# Fitting a nanobody to the helix and strands of Archease

The surface of Archease that this nanobody covers centers on a helix bearing acidic side chains and an exposed phenylalanine. Beside it, a strand runs into an acidic loop, while another strand offers backbone hydrogen bonds and leads to a tyrosine.

Target sequence: MPYEYIEHTADLGFRVYGETLKELFESAIEAVMESMVERKGSSEKKEMEYSDIADTYEDLLVDLLSEIIFQVEVENKVFVDWNVEINDKRIDAQLVYEEFDPRIHNLKLEIKSVTYHNLKIRKEGKYYIAEIVCDI

Starting nanobody: EVQLVESGGGLVQPGRSLTLSCAASGFTIDNNRMGWYRQAPGKQRELVAAIRRDSTRYADSVKGRFTISRDNAKNSIYLQMNSLRPEDTALYYCAALVRYNDRANWYWGQGTQVTVSS

A model of the two together, with the target as the first chain:
């Protein structure tokens, strides 16, 4: 038999840190954006708002990152700045983006989904920490 | 197979009302984040309203005029749109972030057109 099909699954994993939940969530956005897009320049800035309520902070995080991924891949946005406010399982975010432009942006990676694999937001000393795994 | 099917769009005069419906299949809506998004020609898609369980969120431009609701027995969400304005003209999408097999994915309907004009 000259060949056989193999199961192919690729994962992206990163560990994010913050002294507050706000900082942890913002670090997660940064990690996703740096994984997906390389910026070589700058262009006109635009803004959008995002909000959500969930039962757990892990759900809030998955929801947020899933929105970011959607906006990058489907709506061709490149997020360049963010301000996240978290109050009692409610998130409100102001997101700053550029329209994708191949002259100044390079798409590095597509992300298929955010997983709950070993996802737990924990506090160690002064830091909140989470490990995030995405399917690619 | 996850599917979202919108209905209830149409042409209406300013100041009137419409109700949009979104029927979900392939998952139960209980604990999944769902919402209504809209996109006018030449504009970016924007959130209109979101719901999860009994918690709701609205874009500032529609607060006090629009109400999102759900009916778990019909596996559906609704958008009651009152005091419609020409700037509400858009293609309205139902969306859900569906948690399945230890992961989360976005699903979208095809959209229903709402046109507000004299």
């Amino acid at each position: 038999m000259p060949y056989e099909y193999i199961e192919h699954t690729a994962d992206l994993g990163f560990r994010v840190y913050g002294e507050t939940l706000k900082e942890l969530f913002e670090s997660a956005i940064e990690a996703v954006m740096e994984s997906m897009v390389e910026r070589k320049g700058s262009s006109e800035k635009k803004e959008m708002e995002y909000s959500d309520i969930a039962d757990t902070y892990e759900d809030l995080l998955v929801d947020l990152l899933s929105e970011i991924i959607f906006q990058v891949e489907v709506e061709n946005k490149v997020f360049v700045d963010w301000n996240v406010e978290i109050n009692d399982k409610r998130i409100d975010a102001q997101l700053v983006y550029e329209e994708f432009d191949p002259r100044i942006h390079n798409l590095k990676l597509e992300i298929k989904s955010v997983t709950y694999h070993n996802l737990k937001i924990r506090k160690e000393g002064k830091y909140y920490i989470a490990e995030i795994v995405c399917d690619i | 197979e996850v599917q979202l099917v919108e209905s209830g769009g149409g042409l209406v005069q300013p100041g009137r009302s419409l109700t949009l419906s979104c029927a979900a299949s392939g998952f139960t809506i209980d604990n999944n984040r769902m919402g209504w998004y809209r996109q006018a020609p030449g504009k970016q898609r924007e959130l209109v309203a979101a719901i999860r369980r009994d918690s709701t969120r609205y874009a500032d431009s529609v607060k006090g005029r629009f109400t999102i609701s759900r009916d778990n027995a019909k596996n559906s969400i609704y958008l009651q749109m009152n005091s419609l304005r020409p700037e509400d003209t858009a293609l309205y999408y139902c969306a859900a972030l569906v948690r399945y097999n230890d992961r989360a994915n976005w699903y979208w309907g095809q959209g229903t057109q709402v046109t507000v004009s004299s």

All structures and binding effects here are computed predictions, so experiments might show something different. Residues are numbered sequentially along each chain, without an antibody numbering scheme. Substitutions are always in the binder, and each trial builds on the running best, initially the starting nanobody.

## CDR3 and the target's helix

Is the R53N, L97G, N105F variant a stronger binder than the starting design? No, it is predicted to be far weaker. Originally, binder R53 forms a salt bridge with target D55, L97 rests against target D63 and S66, and N105 grazes target K112 and S113. The variant cannot be placed reliably on Archease. Losing both a charge pair and helix packing could explain this, but the three effects cannot be separated.

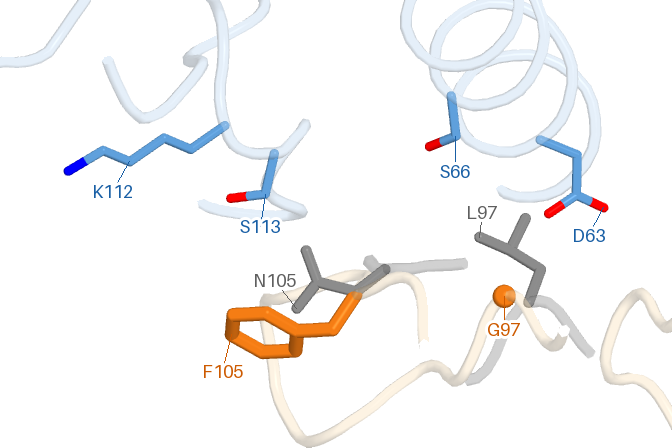
L97G and N105F near target D63, S66, K112 and S113, with old side chains gray, new ones orange and target residues blue. Each close-up shows one of several predicted models, with close polar atoms joined by dashes; the discussion ignores those that don't recur across predictions.

Does the N32Y, R99T variant lose affinity for the target? No, it gains predicted affinity and becomes the running best. Position 32, in CDR1, makes no lasting contact either way. In CDR3, T99 still leans on target Y116 but gives up arginine's hydrogen bond to it and salt bridges to target D59 and D63. Meanwhile, the binder's framework gains hydrogen bonds, from Y37 to target E67 and from Q44 and R45 to target E75. Better seating along the helix may outweigh the lost bridges.

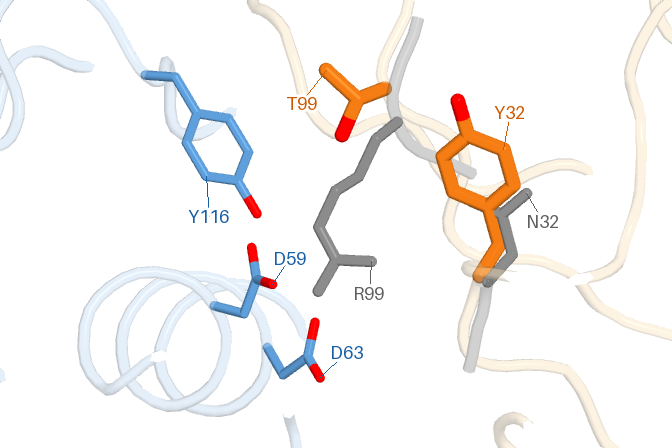
R99T and N32Y, shown with target D59, D63 and Y116.

What's the binding verdict on L97T, R103N and N105E together? Unfavorable: computed binding is much weaker. Binder L97 had covered target D63 and S66, while R103 lay against target T115 and paired with D135. No dependable arrangement emerges for the variant. Removing a positive charge and adding a negative one where N105 skimmed target S113 plausibly suits this acidic neighborhood poorly.

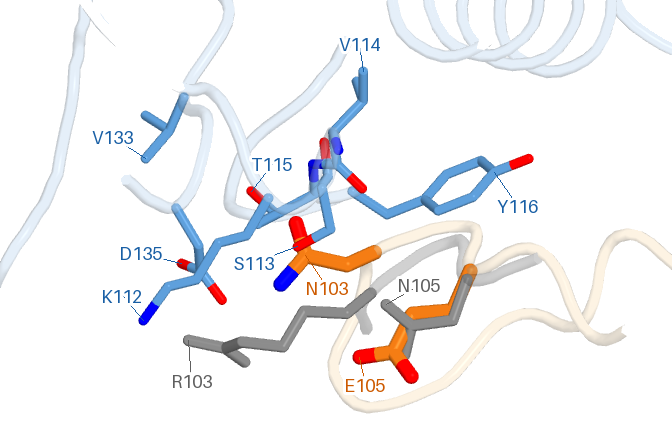
R103N and N105E, overlaid on the earlier pose, near target S113, T115 and D135.

## CDR2 along the acidic strand

Does R57N make the binder stick better? Yes, predicted binding improves greatly, and this becomes the running best. Binder R57 hydrogen-bonded to target S51 but sat close to target R90, another positive charge. N57 only brushes target E49, Y50 and S51, so relief from repulsion may contribute more than any direct contact. Elsewhere, binder Y37 settles against target F70, and L47 replaces R45 in making a backbone hydrogen bond to target E75.

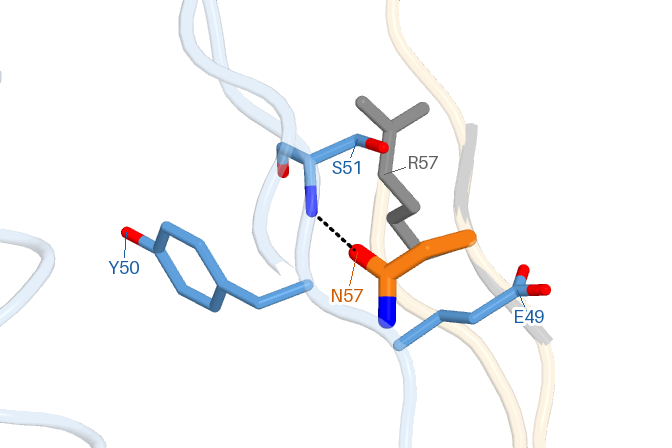
R57N beside target E49, Y50 and S51, with the old binder overlaid on the new pose.

If we swap in R52M, does the binder hold on any differently? Yes, it is expected to lose much of its hold. Binder R52 lies against target I53 and A54, hydrogen-bonds to the I53 backbone and forms a salt bridge with target D63, linking strand to helix. Methionine keeps only the I53 packing, which suggests that a long nonpolar chain cannot stand in for arginine's charged tip.

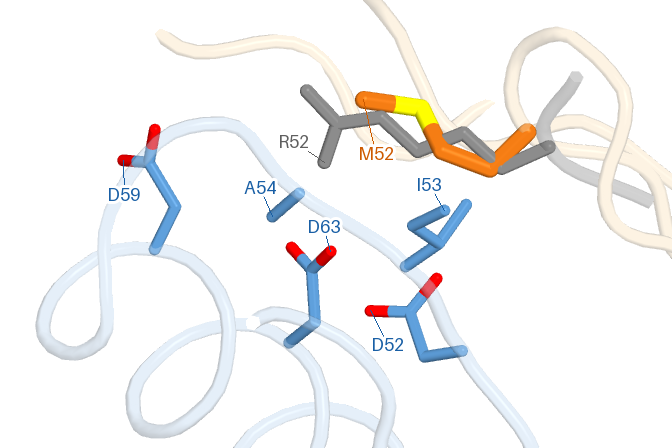
R52M among target I53, A54 and D63.

Is the R52S version a better binder than the running best? No, it is predicted to be poorer. Serine gives up arginine's contacts and hydrogen-bonds to target D52 instead. That polar contact may be why the setback is smaller than with methionine, although serine is too short to bridge to target D63.

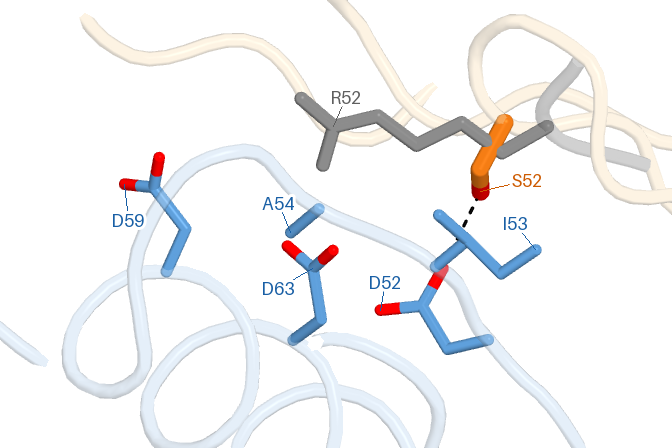
R52S among target D52, I53 and D63.

## The strands flanking the helix

Is the D102T variant a stronger binder than the running best? No, it is modelled as weaker. This CDR3 position keeps its backbone hydrogen bond with target Y116 but stops packing against that residue. Contacts also shift in CDR2, where binder S55 loses its hydrogen bond to target D52, so the cost may not be purely local.

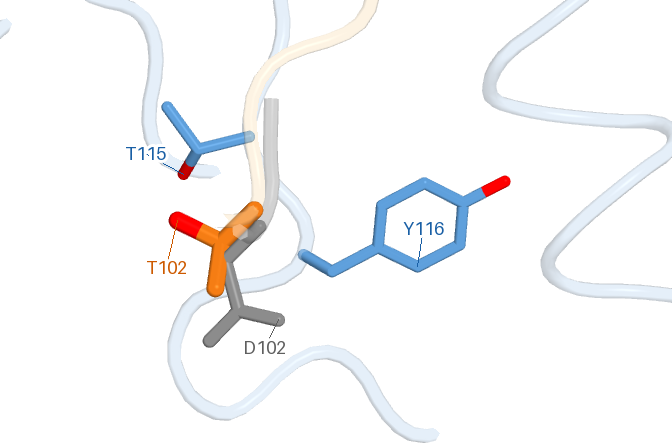
D102T next to target T115 and Y116.

Does S55R cost the binder affinity? Yes, predicted affinity falls. Binder S55 fits against target D52 and I53 and hydrogen-bonds to the D52 backbone. Arginine bonds instead to the backbone of target A54 and adds a salt bridge to target D55. However, binder R33 comes off target Y50, Y37 off target F70, and L47 off target E75. The new charge pair seems to come at the expense of the wider fit.

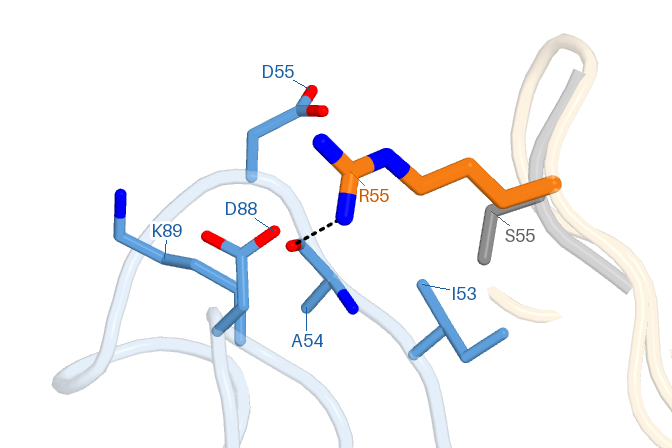
S55R near target I53, A54 and D55, with the old binder overlaid on the new pose.

What's the verdict on combining R33Y, R52L and R53N? Unfavorable, with far weaker binding predicted. These binder arginines paired with target D52, D63 and D55 respectively, and the variant finds no convincing position without them. Stripping so much positive charge from opposite an acidic patch is a likely cause.

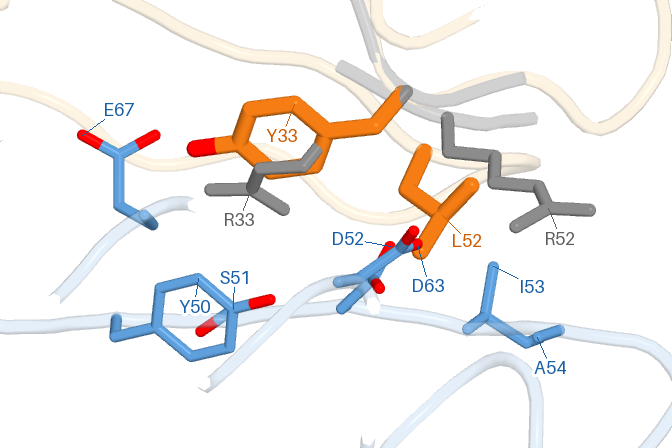
R52L and R33Y, overlaid on the earlier pose, near target Y50, D52, D63 and E67.

Do S55V, L97V and D102Y make the binder stick better? Yes, computed binding improves, and all three join the running best. V55 trades serine's hydrogen bond for broader packing across target S51, D52, I53 and R90, a natural role for a compact, branched side chain on a sheet. V97 keeps contact with target S66 but leaves D63. Y102 preserves both the backbone bond and the packing with target Y116. Binder R33 also switches its salt bridge from target D52 to E67. The gain belongs to the set, since no substitution is isolated.

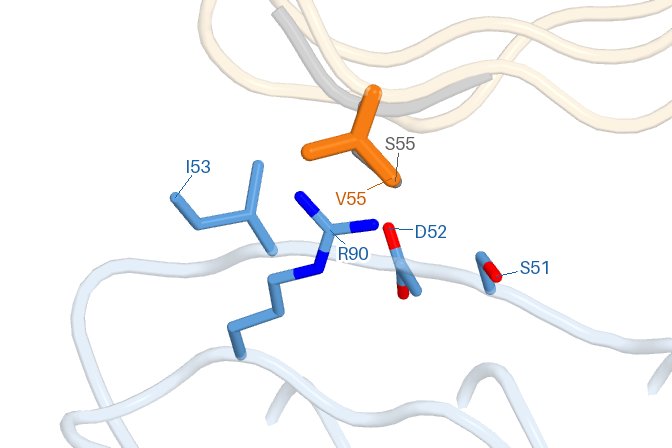
S55V with target S51, D52, I53 and R90.

## Between strand and helix

If we swap in R52H, N57F and Y102F, does the binder's hold change? Yes, its predicted hold is far weaker. In the running best, binder N57 now hydrogen-bonds to the backbone of target E49 and S51, which a phenylalanine side chain cannot do. Histidine, shorter and mostly neutral, is unlikely to reproduce R52's bridge to target D63. With no trustworthy model of the complex, the effect of Y102F beside target Y116 is unclear.

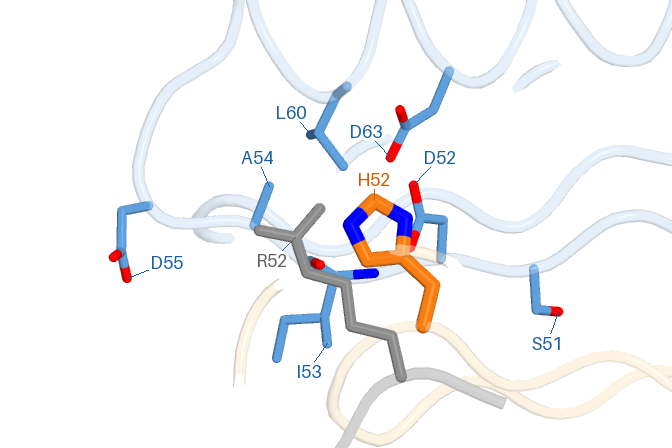
R52H, overlaid on the earlier pose, near target I53, A54 and D63.

Is the R52W, N57S version a better binder than the running best? No, it is expected to be much poorer. Its placement is uncertain, so only the old contacts offer clues. Tryptophan puts a bulky neutral ring where arginine paired with target D63, and serine may fall short of the target backbone that asparagine reached.

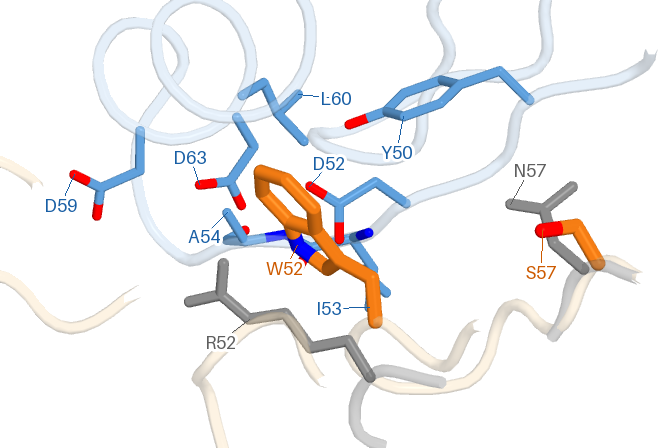
R52W and N57S, overlaid on the earlier pose, near target Y50, I53 and D63.

Is the R33L variant stronger than the running best? No, this single substitution makes predicted binding far weaker. Binder R33, in CDR1, lies across target Y50 and D52, hydrogen-bonds to the backbone of target S51 and pairs with target E67. Leucine can supply neither polar interaction, which probably explains why no reliable complex emerges.

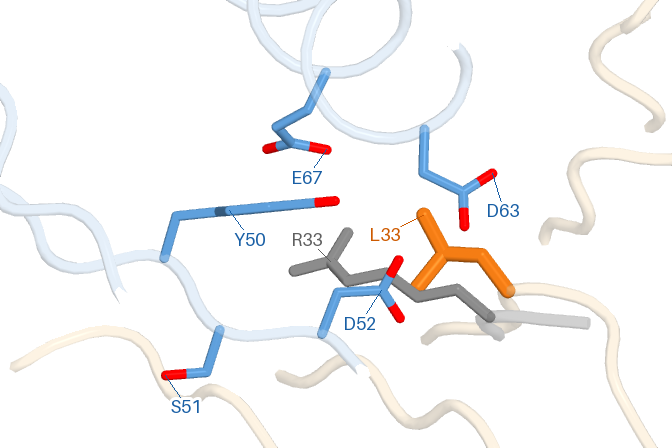
R33L among target Y50, S51, D52 and E67.

## The outer edges of the site

Does the R52L, N57F, R103N variant lose affinity? Yes, the computed loss is large. The original side chains provided salt bridges to target D63 and D135 and hydrogen bonds to the target strand at E49 and S51. The variant has no well-defined placement, perhaps because several separate attachments go at once.

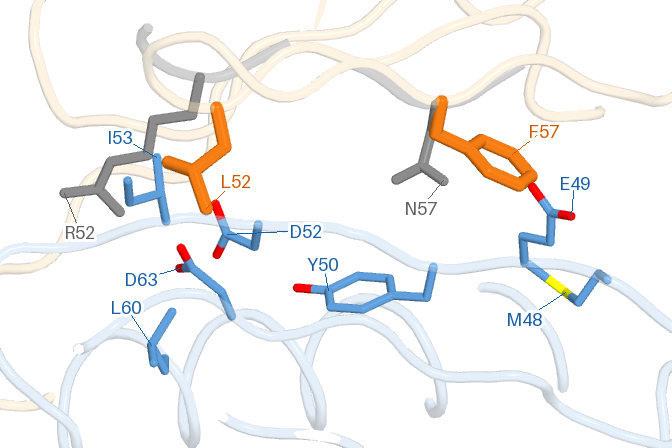
R52L and N57F, overlaid on the earlier pose, near target E49, Y50, I53 and D63.

What's the binding verdict on N57G with Y102L? Unfavorable: modelled binding is much weaker. Glycine removes the side chain that lay along target Y50 and S51, while leucine replaces the aromatic ring beside target Y116. The new contacts cannot be read with confidence, and either substitution could be responsible.

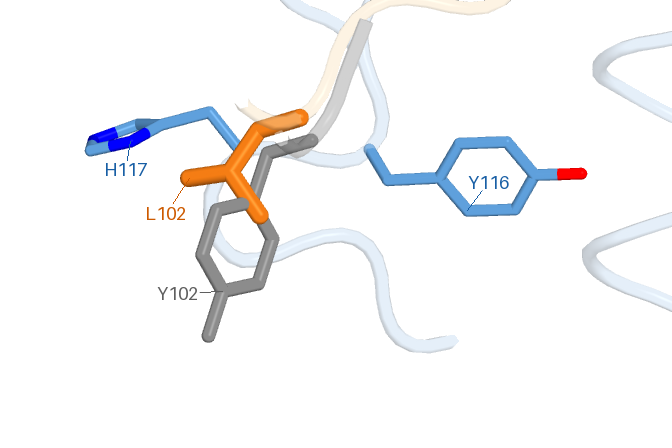
Y102L beside target Y116 and H117.

## What Archease wants from a binder

The best design overall carries N32Y, S55V, R57N, L97V, R99T and D102Y, and is predicted to bind far better than the start.

Final nanobody: EVQLVESGGGLVQPGRSLTLSCAASGFTIDNYRMGWYRQAPGKQRELVAAIRRDVTNYADSVKGRFTISRDNAKNSIYLQMNSLRPEDTALYYCAAVVTYNYRANWYWGQGTQVTVSS

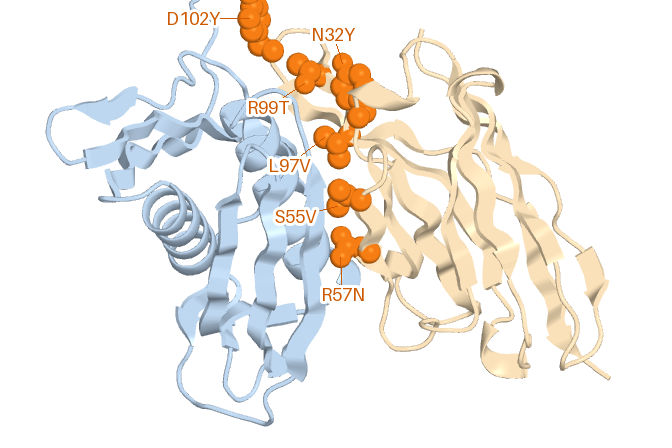
The final complex, with Archease pale blue, the binder pale orange and side chains that differ from the start as orange spheres.

The predictions favor arginine at binder positions 33 and 52, where each links the target's strand backbone to an acid on its helix. Single substitutions support both. Binder R53 and R103 add salt bridges to target D55 and D135, though they are only changed in combinations.

Along the acidic strand, the favored binder has asparagine at 57 and, as part of a set, valine at 55. Neutrality alone may not suffice at 57, since every combination containing phenylalanine, serine or glycine there fares badly. In CDR3, the best design has compact residues at 97 and 99, backbone hydrogen bonds at 102 and 104, and a tyrosine at 102 lying against target Y116. Binder Y37, R45, W106 and W108 gather around target F70.

The predictions argue against replacing the two bridging arginines, against threonine at 102, and against adding positive charge indiscriminately: even on this acidic surface, the binder does better without arginine at 55 or 57.